# Mutating an antibody against a Streptomyces YCII-related protein

The site on this YCII-related domain-containing protein from Streptomyces poses a mixed chemical problem: nonpolar side chains lie among glutamates and small polar residues, across helices, strands and loops. An antibody Fv must cover the greasy parts while accommodating the charges beside them. All structures here are computed, and each outcome comes from comparing modelled interfaces, with nothing measured.

Target: MLHLLFLHYVGSEQDASPFVEGHVAYLEQHHRDGTFLVSGQTVPAAIGGAIIAHGVDRGTIEQITEQDPFVAHGVAKYTITTITPGRVHASLADVLSV

Starting Fv: VH: QVQLVQSGSELKKPGASVRISCKASGYTFTDYDMNWVRQAPGQGLEWMGWIDAYTGETTYAQAFTGRFVFSLDTSVNTAYLQINSLEAGDTAVYYCARLPLFFFTPEDYWGQGTLVTVSS VL: QSALTQPPSASGSPGQSVTISCTGTSSDVGSGILVSWYQQHPGSAPKLIIYENKKRPSGVPDRFSGSKSGNTASLTVSGLQAEDEADYYCSSTGLDRTAVFGGGTKLTVL

Modelled complex:
């Protein structure tokens, strides 16, 4: 399963500033464990952030998003869209275990 | 390779206007903010603000609201700084810069600077 | 927006270590806020040497190190070399993409 995670700020972006170090550590942890394949800032930047996640079920990825310091402190929320990959470019087949 | 190339130095009288250009190459221009930074002679760096190259939205530092105007021409990957009603205190080097945001691959890119001299 | 406070100058002899401070408010340099450091040689544009408080971009020697405690960030240059003579600026950037620079520190290598 592949999960598309879209991060949205609740209220102002400035409210999230005190939690940025923790948020970066959270992203680094899940990049190291292989659950987060890509994370980045949207274009335009003001929309927020996005993450491509893999290797866990829907319930597990929901728990992982709740661990984000931005979510734990109520300054952001995730929208999660889960897909079963149908067509996959050959260069990604091994990464996605398909 | 990312490059920011600025227009040449300017000598102006008080009350005139100047427009500095910053032409970007080597990256998708609309994906990143363009920042402007002032450095008066012998002084430190002052962040002036940015323009969002995707939306055209601008943010100015408090000291730079009013006479300073950021703009874009996305057809030629160029950002502009216009300074109106020039004062002697506007004498400085002006940099355009793509500054790092909080993300994993920190990269900064600076123009070479444009000297504006305001003299009677 | 407030300026970050740096000492105007610092000096050391080759091979020594020098630490440059950068002090601001809790909203500029406090817990959870990311600080960057820039090096500027005369006649050149600044160059990023530290990001996210302590990380080094590729190509920056490991004798440059950063740290943060309370409302103060610190840049330490160890094994001081002649080419380290430059101006150094701290900076912080908010999530709204606003930035502030410190006043700068002129580092002299004796």
């Amino acid at each position: 399963m592949l999960h598309l995670l879209f991060l949205h700020y609740v209220g102002s972006e400035q409210d999230a500033s005190p939690f940025v170090e923790g948020h970066v550590a959270y992203l680094e942890q899940h990049h190291r464990d292989g659950t987060f394949l890509v994370s980045g800032q949207t274009v335009p930047a003001a929309i927020g952030g996005a993450i491509i996640a893999h290797g866990v079920d829907r319930g597990t990825i929901e728990q992982i998003t709740e661990q984000d310091p931005f979510v734990a402190h109520g300054v952001a929320k995730y929208t999660i869209t889960t897909i079963t990959p149908g067509r996959v470019h050959a260069s990604l087949a091994d990464v996605l275990s398909v | 390779q990312v490059q920011l190339v600025q227009s040449g130095s300017e000598l102006k009288k008080p009350g005139a206007s100047v427009r500095i250009s910053c032409k970007a190459s080597g990256y998708t221009f609309t994906d990143y903010d363009m920042n402007w930074v002032r450095q008066a002679p012998g002084q430190g760096l002052e962040w002036m603000g940015w323009i969002d190259a995707y939306t055209g939205e601008t943010t100015y530092a408090q000291a730079f609201t009013g006479r300073f105007v950021f703009s874009l021409d996305t057809s030629v990957n160029t950002a502009y700084l216009q300074i109106n009603s020039l004062e002697a205190g506007d004498t400085a080097v002006y940099y355009c810069a793509r500054l790092p945001l909080f993300f994993f691959t920190p990269e900064d890119y600076w123009g070479q600077g444009t000297l504006v001299t305001v003299s009677s | 927006q407030s300026a970050l406070t740096q000492p105007p100058s610092a000096s050391g002899s080759p091979g020594q270590s020098v630490t440059i401070s950068c002090t601001g408010t809790s909203s500029d340099v406090g817990s959870g806020i990311l600080v960057s450091w820039y090096q500027q040689h005369p006649g050149s544009a600044p160059k990023l040497i530290i990001y996210e408080n302590k990380k080094r971009p590729s190509g920056v020697p490991d004798r440059f190190s950063g740290s943060k405690s309370g409302n103060t960030a610190s840049l330490t240059v160890s094994g001081l070399q002649a080419e380290d003579e430059a101006d150094y600026y701290c900076s912080s950037t908010g999530l709204d993409r606003t930035a502030v620079f410190g006043g700068g520190t002129k580092l002299t290598v004796l």

Numbering runs sequentially along each chain rather than following an antibody scheme. Antibody residues are marked heavy or light, and unmarked residues belong to the target. Each step mutates the running best, initially the starting Fv, and is compared with it.

Step 1. What happens with light G32→S and light K55→M? The design ranks lower, and no reliable pose emerges. Light G32 in CDR-L1 had hydrogen-bonded to E21 through its backbone, while light K55 in CDR-L2 formed a salt bridge with E28. Methionine cannot replace that charge, and serine may restrict the loop, but either mutation could be responsible.

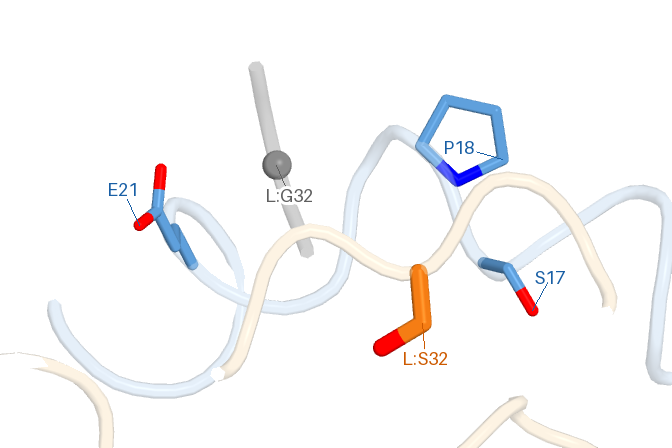
Light G32→S, laid onto the earlier pose near S17, P18 and E21, with the old side chain gray, the new one orange and target residues blue. The close-ups each come from a single predicted structure, whose polar contacts are dashed; the text follows the consensus of the predictions, so the two can differ.

Step 2. How do heavy F103→W and light L95→V fare together? Predicted binding is much stronger, making this the running best. In CDR-H3, heavy F103 only grazed Q41; tryptophan packs against L27, S39, G40, Q41 and G49 and hydrogen-bonds to Y9. Its larger ring plausibly fills room left by the target's glycines. In CDR-L3, light V95 keeps leucine's contacts with Y9, E13 and A16, trades V20 for S17, and hydrogen-bonds to S17 through its backbone. This step alone cannot divide the credit.

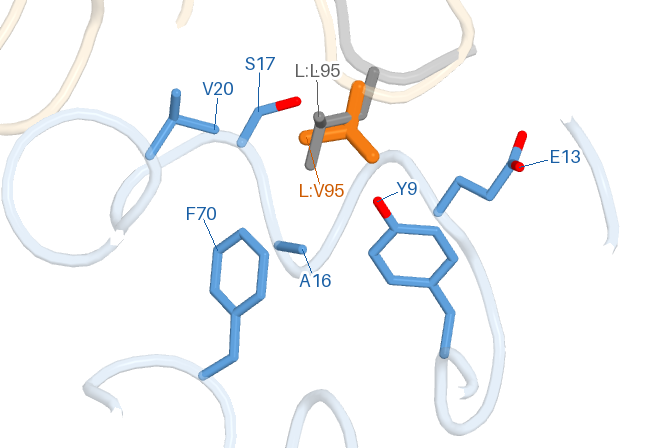
Light L95→V with Y9, E13, A16, S17, V20 and F70.

Step 3. What does light E52→N do in CDR-L2? It is predicted to weaken binding greatly, leaving no dependable pose. The glutamate sat near E28, so removing its charge might have relieved repulsion. The contacts do not explain the loss; perhaps the glutamate helps organize its own loop.

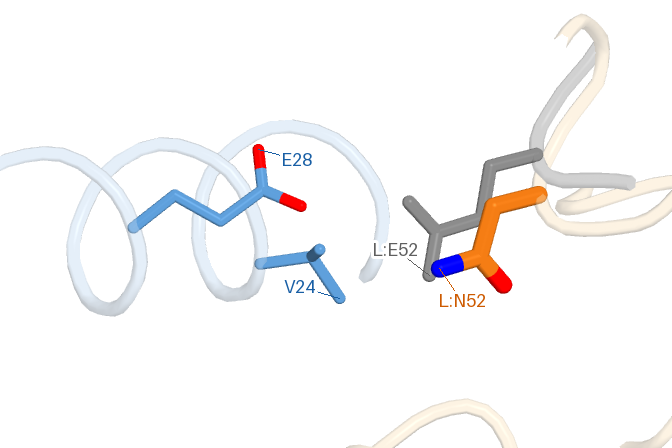
Light E52→N with V24 and E28.

Step 4. Where does heavy T55→Y in CDR-H2 rank? Far lower. Threonine and tyrosine both pack against P44, so the ring finds no new partner. The contacts offer no clear cause, though a compact side chain may fit better beside this target loop.

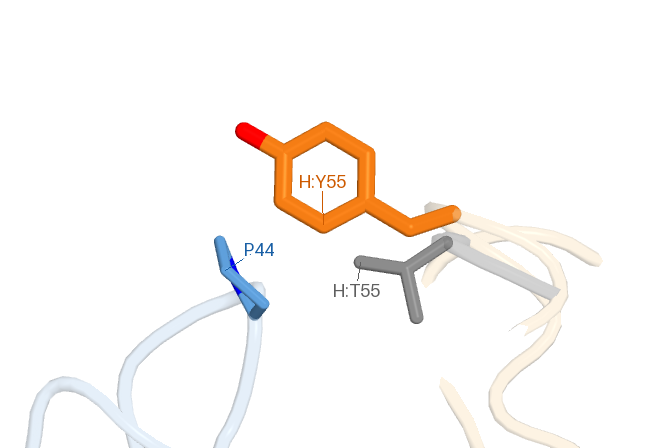
Heavy T55→Y with P44.

Step 5. What follows from heavy D31→Q, light L34→G and light G94→L? The variant is far inferior by the score and cannot be placed with confidence. Heavy D31 in CDR-H1 had rested on V43, light L34 on V20 and E21, and light G94 had brushed S17. Stripping away one leucine may leave a gap, and adding another may crowd CDR-L3, but the effects cannot be separated.

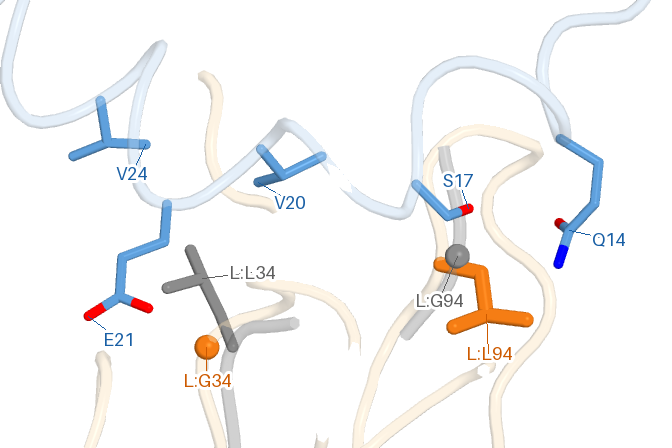
Light L34→G and light G94→L with Q14, S17, V20, E21 and V24.

Step 6. How does light D96→Q in CDR-L3 affect predicted binding? It weakens it. Aspartate packed against Q14 and hydrogen-bonded to it, whereas the longer, neutral glutamine lies against E13. Heavy W103 also gains contact with H23 and loses its bond to Y9, suggesting a shift beyond the mutated loop.

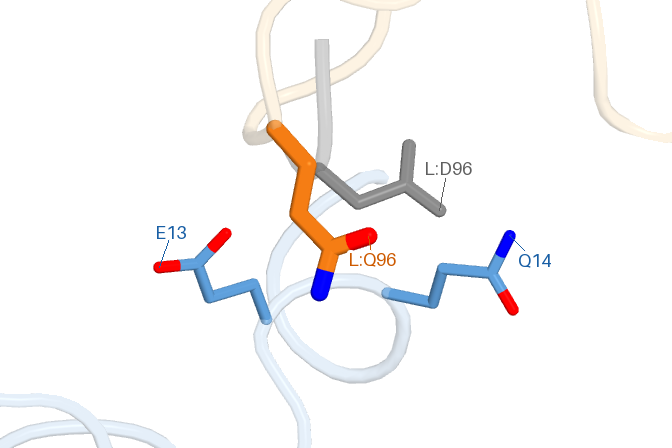
Light D96→Q with E13 and Q14.

Step 7. What comes of pairing light G32→S with light N53→D? The pair ranks much lower, with no trustworthy pose. Light G32 had made backbone hydrogen bonds with V20 and E21, and light N53 in CDR-L2 also bonded to E21. Aspartate would replace a hydrogen-bond donor with a negative charge facing that glutamate, a plausible penalty, although the serine may contribute too.

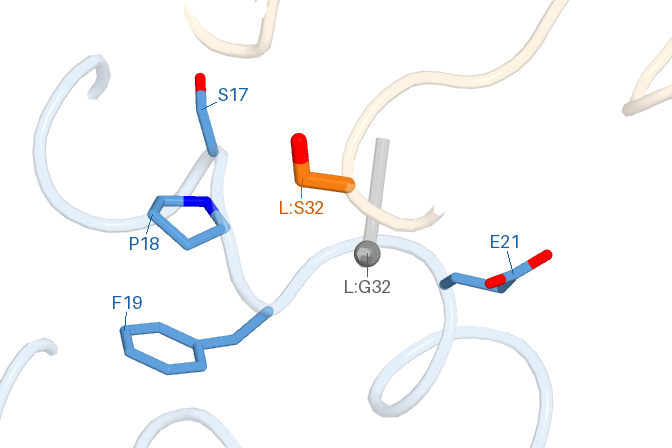
Light G32→S with S17, P18, F19 and E21.

Step 8. What about heavy Y54→K with light D96→E? Predicted binding is far weaker, and the pose becomes uncertain. Heavy Y54 in CDR-H2 had covered V43 and P44, a nonpolar patch probably ill suited to lysine. Glutamate keeps the charge of light D96, but its extra length could disturb the bond to Q14. Neither mutation is tested alone.

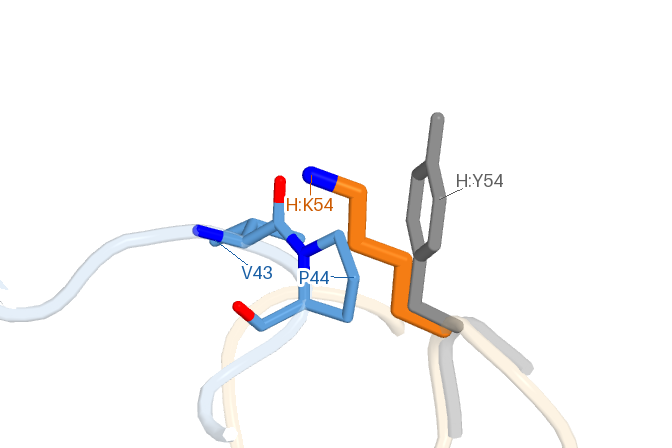
Heavy Y54→K, laid onto the earlier pose beside V43 and P44.

Step 9. What is the effect of light V95→L, which restores the original residue? It ranks lower, so valine is favored when heavy W103 is present. Leucine reaches V20 but loses the backbone bond to S17. Heavy D31 also loses V43, heavy F102 loses F70, and heavy W103 loses its bond to Y9. The shorter valine may let the whole Fv sit more snugly.

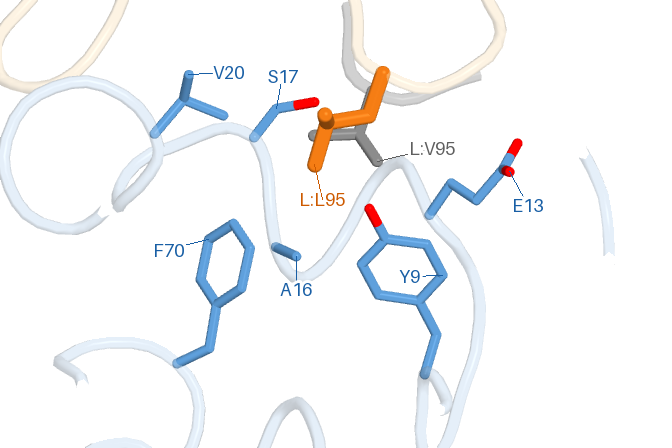
Light V95→L with Y9, E13, A16, S17, V20 and F70.

Step 10. How does light I33→Y in CDR-L1 compare? It is superior by the score and becomes the running best. Isoleucine touched S17; tyrosine covers P18 as well, and aromatic rings often pack well against proline. Light V95 also gains V20. Heavy W103 loses its hydrogen bond to Y9, so that bond appears dispensable.

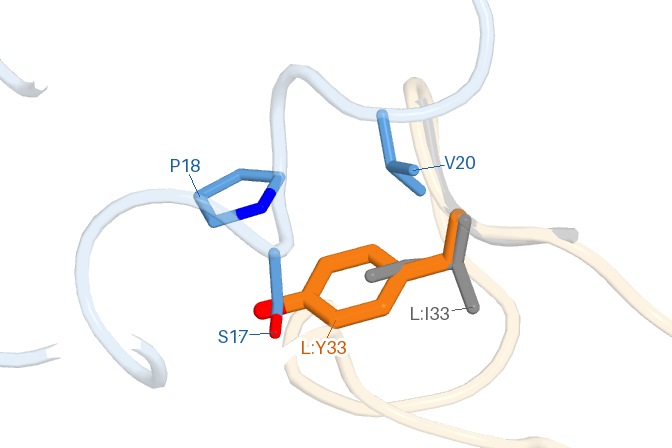
Light I33→Y with S17, P18 and V20.

Step 11. What results from heavy D52→S and light Y33→R? Together they are predicted to weaken binding sharply. Heavy D52 in CDR-H2 had skimmed P44 and A45, and light Y33 had covered S17 and P18; neither replacement holds a lasting contact. Light K68 gains a salt bridge with E21, but heavy D31, F102 and F104 lose V43, V24 and Q41 respectively. Lost packing probably outweighs the new charge pair.

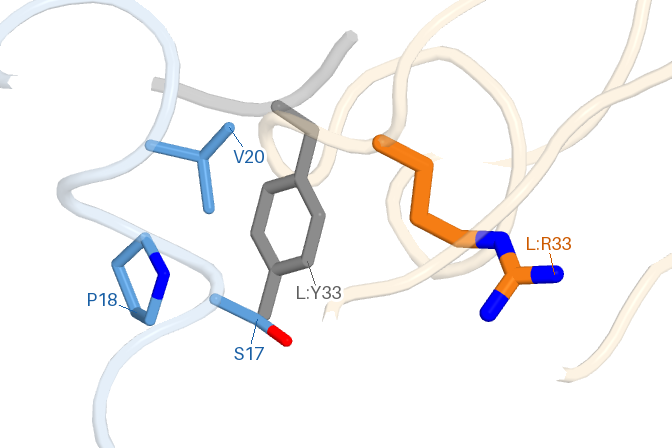
Light Y33→R with S17, P18 and V20.

Step 12. How do heavy W103→F, light Y33→L and light G94→N rank? Far below the running best. Phenylalanine touches H23 and Q41, giving up tryptophan's reach to L7, L27, G40 and G49. Leucine exchanges P18 for V20. Asparagine gains a hydrogen bond to S17, but light V95 loses its own, and light G32 loses its backbone bond with V20. Shrinking both aromatics is a likely cause, though no mutation is isolated.

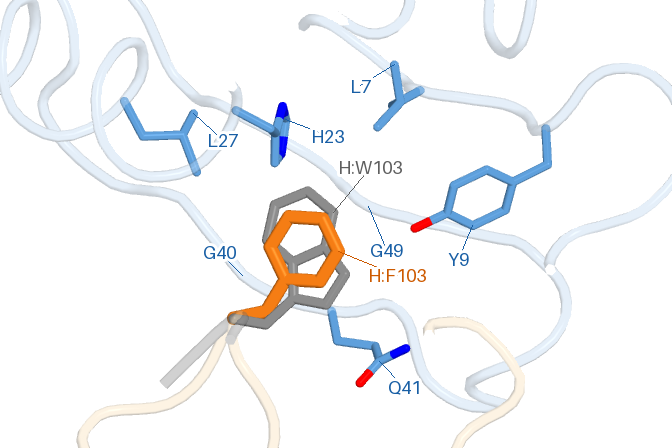
Heavy W103→F with L7, Y9, H23, L27, G40, Q41 and G49.

Step 13. What do light Y33→F and light R97→Y produce? Much weaker predicted binding, without a credible pose. Light Y33 had packed on S17 and P18, and light R97 in CDR-L3 on A45. The first mutation removes just a hydroxyl, while the second swaps a flexible, charged side chain for a rigid ring. That larger change is a natural suspect, but the pair cannot settle it.

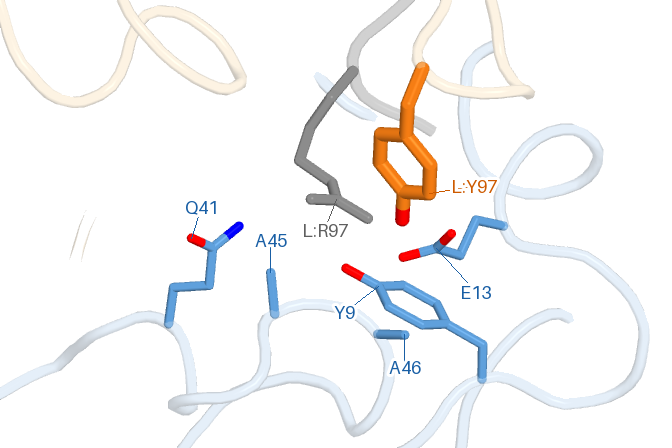
Light R97→Y, laid onto the earlier pose near Y9, E13, Q41, A45 and A46.

Step 14. What does heavy D52→E do on its own? It ranks about level, and the running best stays. Where aspartate made only glancing contact, the longer glutamate packs against P44 and hydrogen-bonds to the backbone of A45. Heavy D31 meanwhile loses V43, which may cancel the gain.

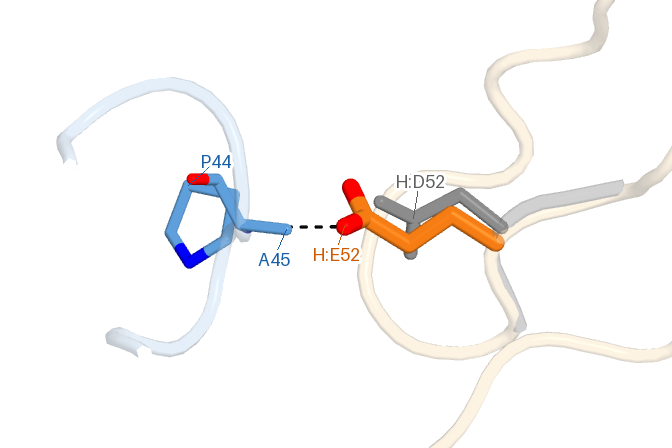
Heavy D52→E with P44 and A45.

Step 15. And heavy D52→E together with heavy L101→F and heavy T105→G? This combination ranks higher and is carried forward as the running best. The glutamate repeats the contact changes of step 14. In CDR-H3, heavy F101 only grazes Q41, as leucine did, and heavy position 105 has no stable target contact either way. Since the glutamate alone was neutral, one or both CDR-H3 mutations seem necessary. They may adjust the loop's shape, but the contacts do not show how.

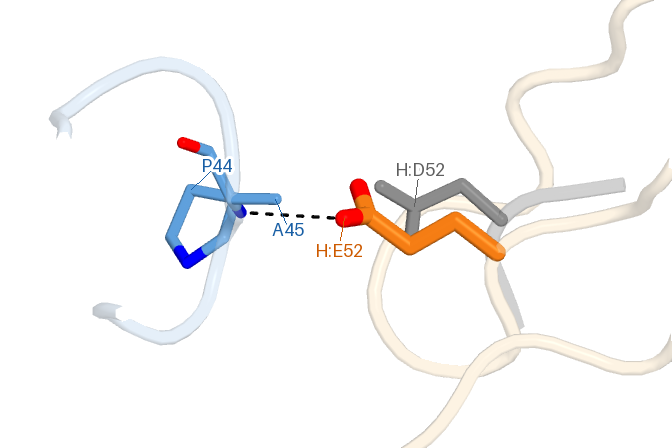
Heavy D52→E in the combined variant, with P44 and A45.

Step 16. How does the Fv respond to heavy F102→R and light G32→S? It ranks far lower and has no convincing pose. Heavy F102 had nestled among V20, H23, V24 and F70, a largely nonpolar patch where burying arginine's charge should be costly. Light G32 had made backbone bonds with P18 and E21. Either mutation could account for the drop.

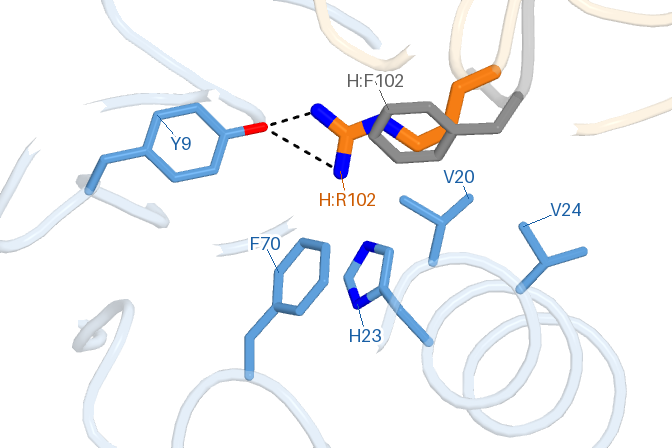
Heavy F102→R with Y9, V20, H23, V24 and F70.

Step 17. What does light D96→A change? Predicted binding becomes much weaker. In this running best, aspartate only brushes E13, Q14 and S17, and alanine still brushes E13 and S17. Light K68 even gains a salt bridge with E21, and light V95 reaches F70. These contacts do not explain so large a loss. Taken with step 6, it suggests that aspartate may help hold CDR-L3 in shape.

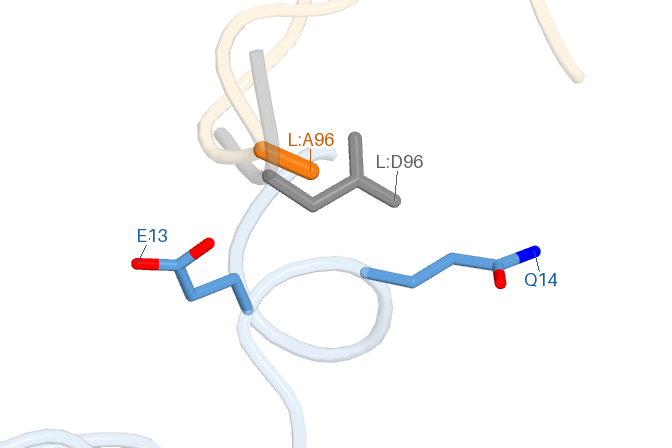
Light D96→A with E13 and Q14.

Step 18. What happens when CDR-L1 takes light G32→N, light Y33→R and light L34→V? The design is greatly inferior by the score, and its placement is unreliable. The original trio supplied backbone bonds to P18 and E21 and packing across S17, P18, V20 and E21. Losing glycine's flexibility, tyrosine's ring and leucine's reach together could unseat the loop, though their shares are unknown.

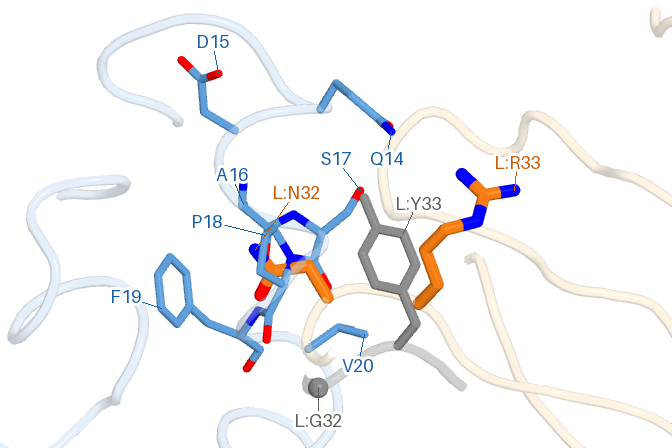
Light G32→N and light Y33→R, laid onto the earlier pose along the target stretch from Q14 to V20.

The best design overall comes from step 15. It carries heavy D52→E, L101→F, F103→W and T105→G, plus light I33→Y and L95→V. It ranks far above the start, and its interface is predicted with confidence.

Final Fv: VH: QVQLVQSGSELKKPGASVRISCKASGYTFTDYDMNWVRQAPGQGLEWMGWIEAYTGETTYAQAFTGRFVFSLDTSVNTAYLQINSLEAGDTAVYYCARLPFFWFGPEDYWGQGTLVTVSS VL: QSALTQPPSASGSPGQSVTISCTGTSSDVGSGYLVSWYQQHPGSAPKLIIYENKKRPSGVPDRFSGSKSGNTASLTVSGLQAEDEADYYCSSTGVDRTAVFGGGTKLTVL

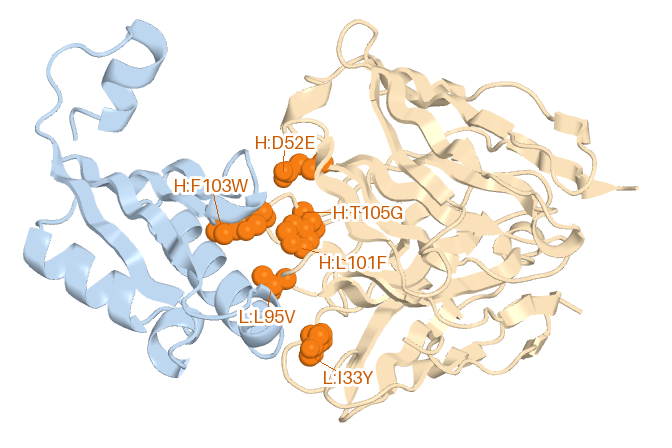
The final complex, with the target pale blue, the Fv pale orange and side chains that differ from the start shown as orange spheres.

What does this target want from a binder? The predictions favor aromatics in CDR-H3: phenylalanine at heavy 102 against V20, H23, V24 and F70, and tryptophan at heavy 103 across L7, L27 and the strands around G40 and G49. At the V43 to A45 loop, they favor keeping aromatic heavy Y54 and compact heavy T55, with either acidic residue at heavy 52.

Around S17 and P18, the favored residues are tyrosine at light 33 and valine at light 95, with aspartate retained at light 96. The best design also keeps glycine at light 32 for backbone bonding, leucine at light 34 against V20, and light N53 and K55 as partners for E21 and E28. Every variant altering those four ranks lower, although always with other mutations present.

The predictions argue against extra bulk at heavy 55 or light 95 and, less directly, against replacing interface aromatics with charged residues. They also discourage changing light E52 or D96 merely because their contacts look unfavorable or slight.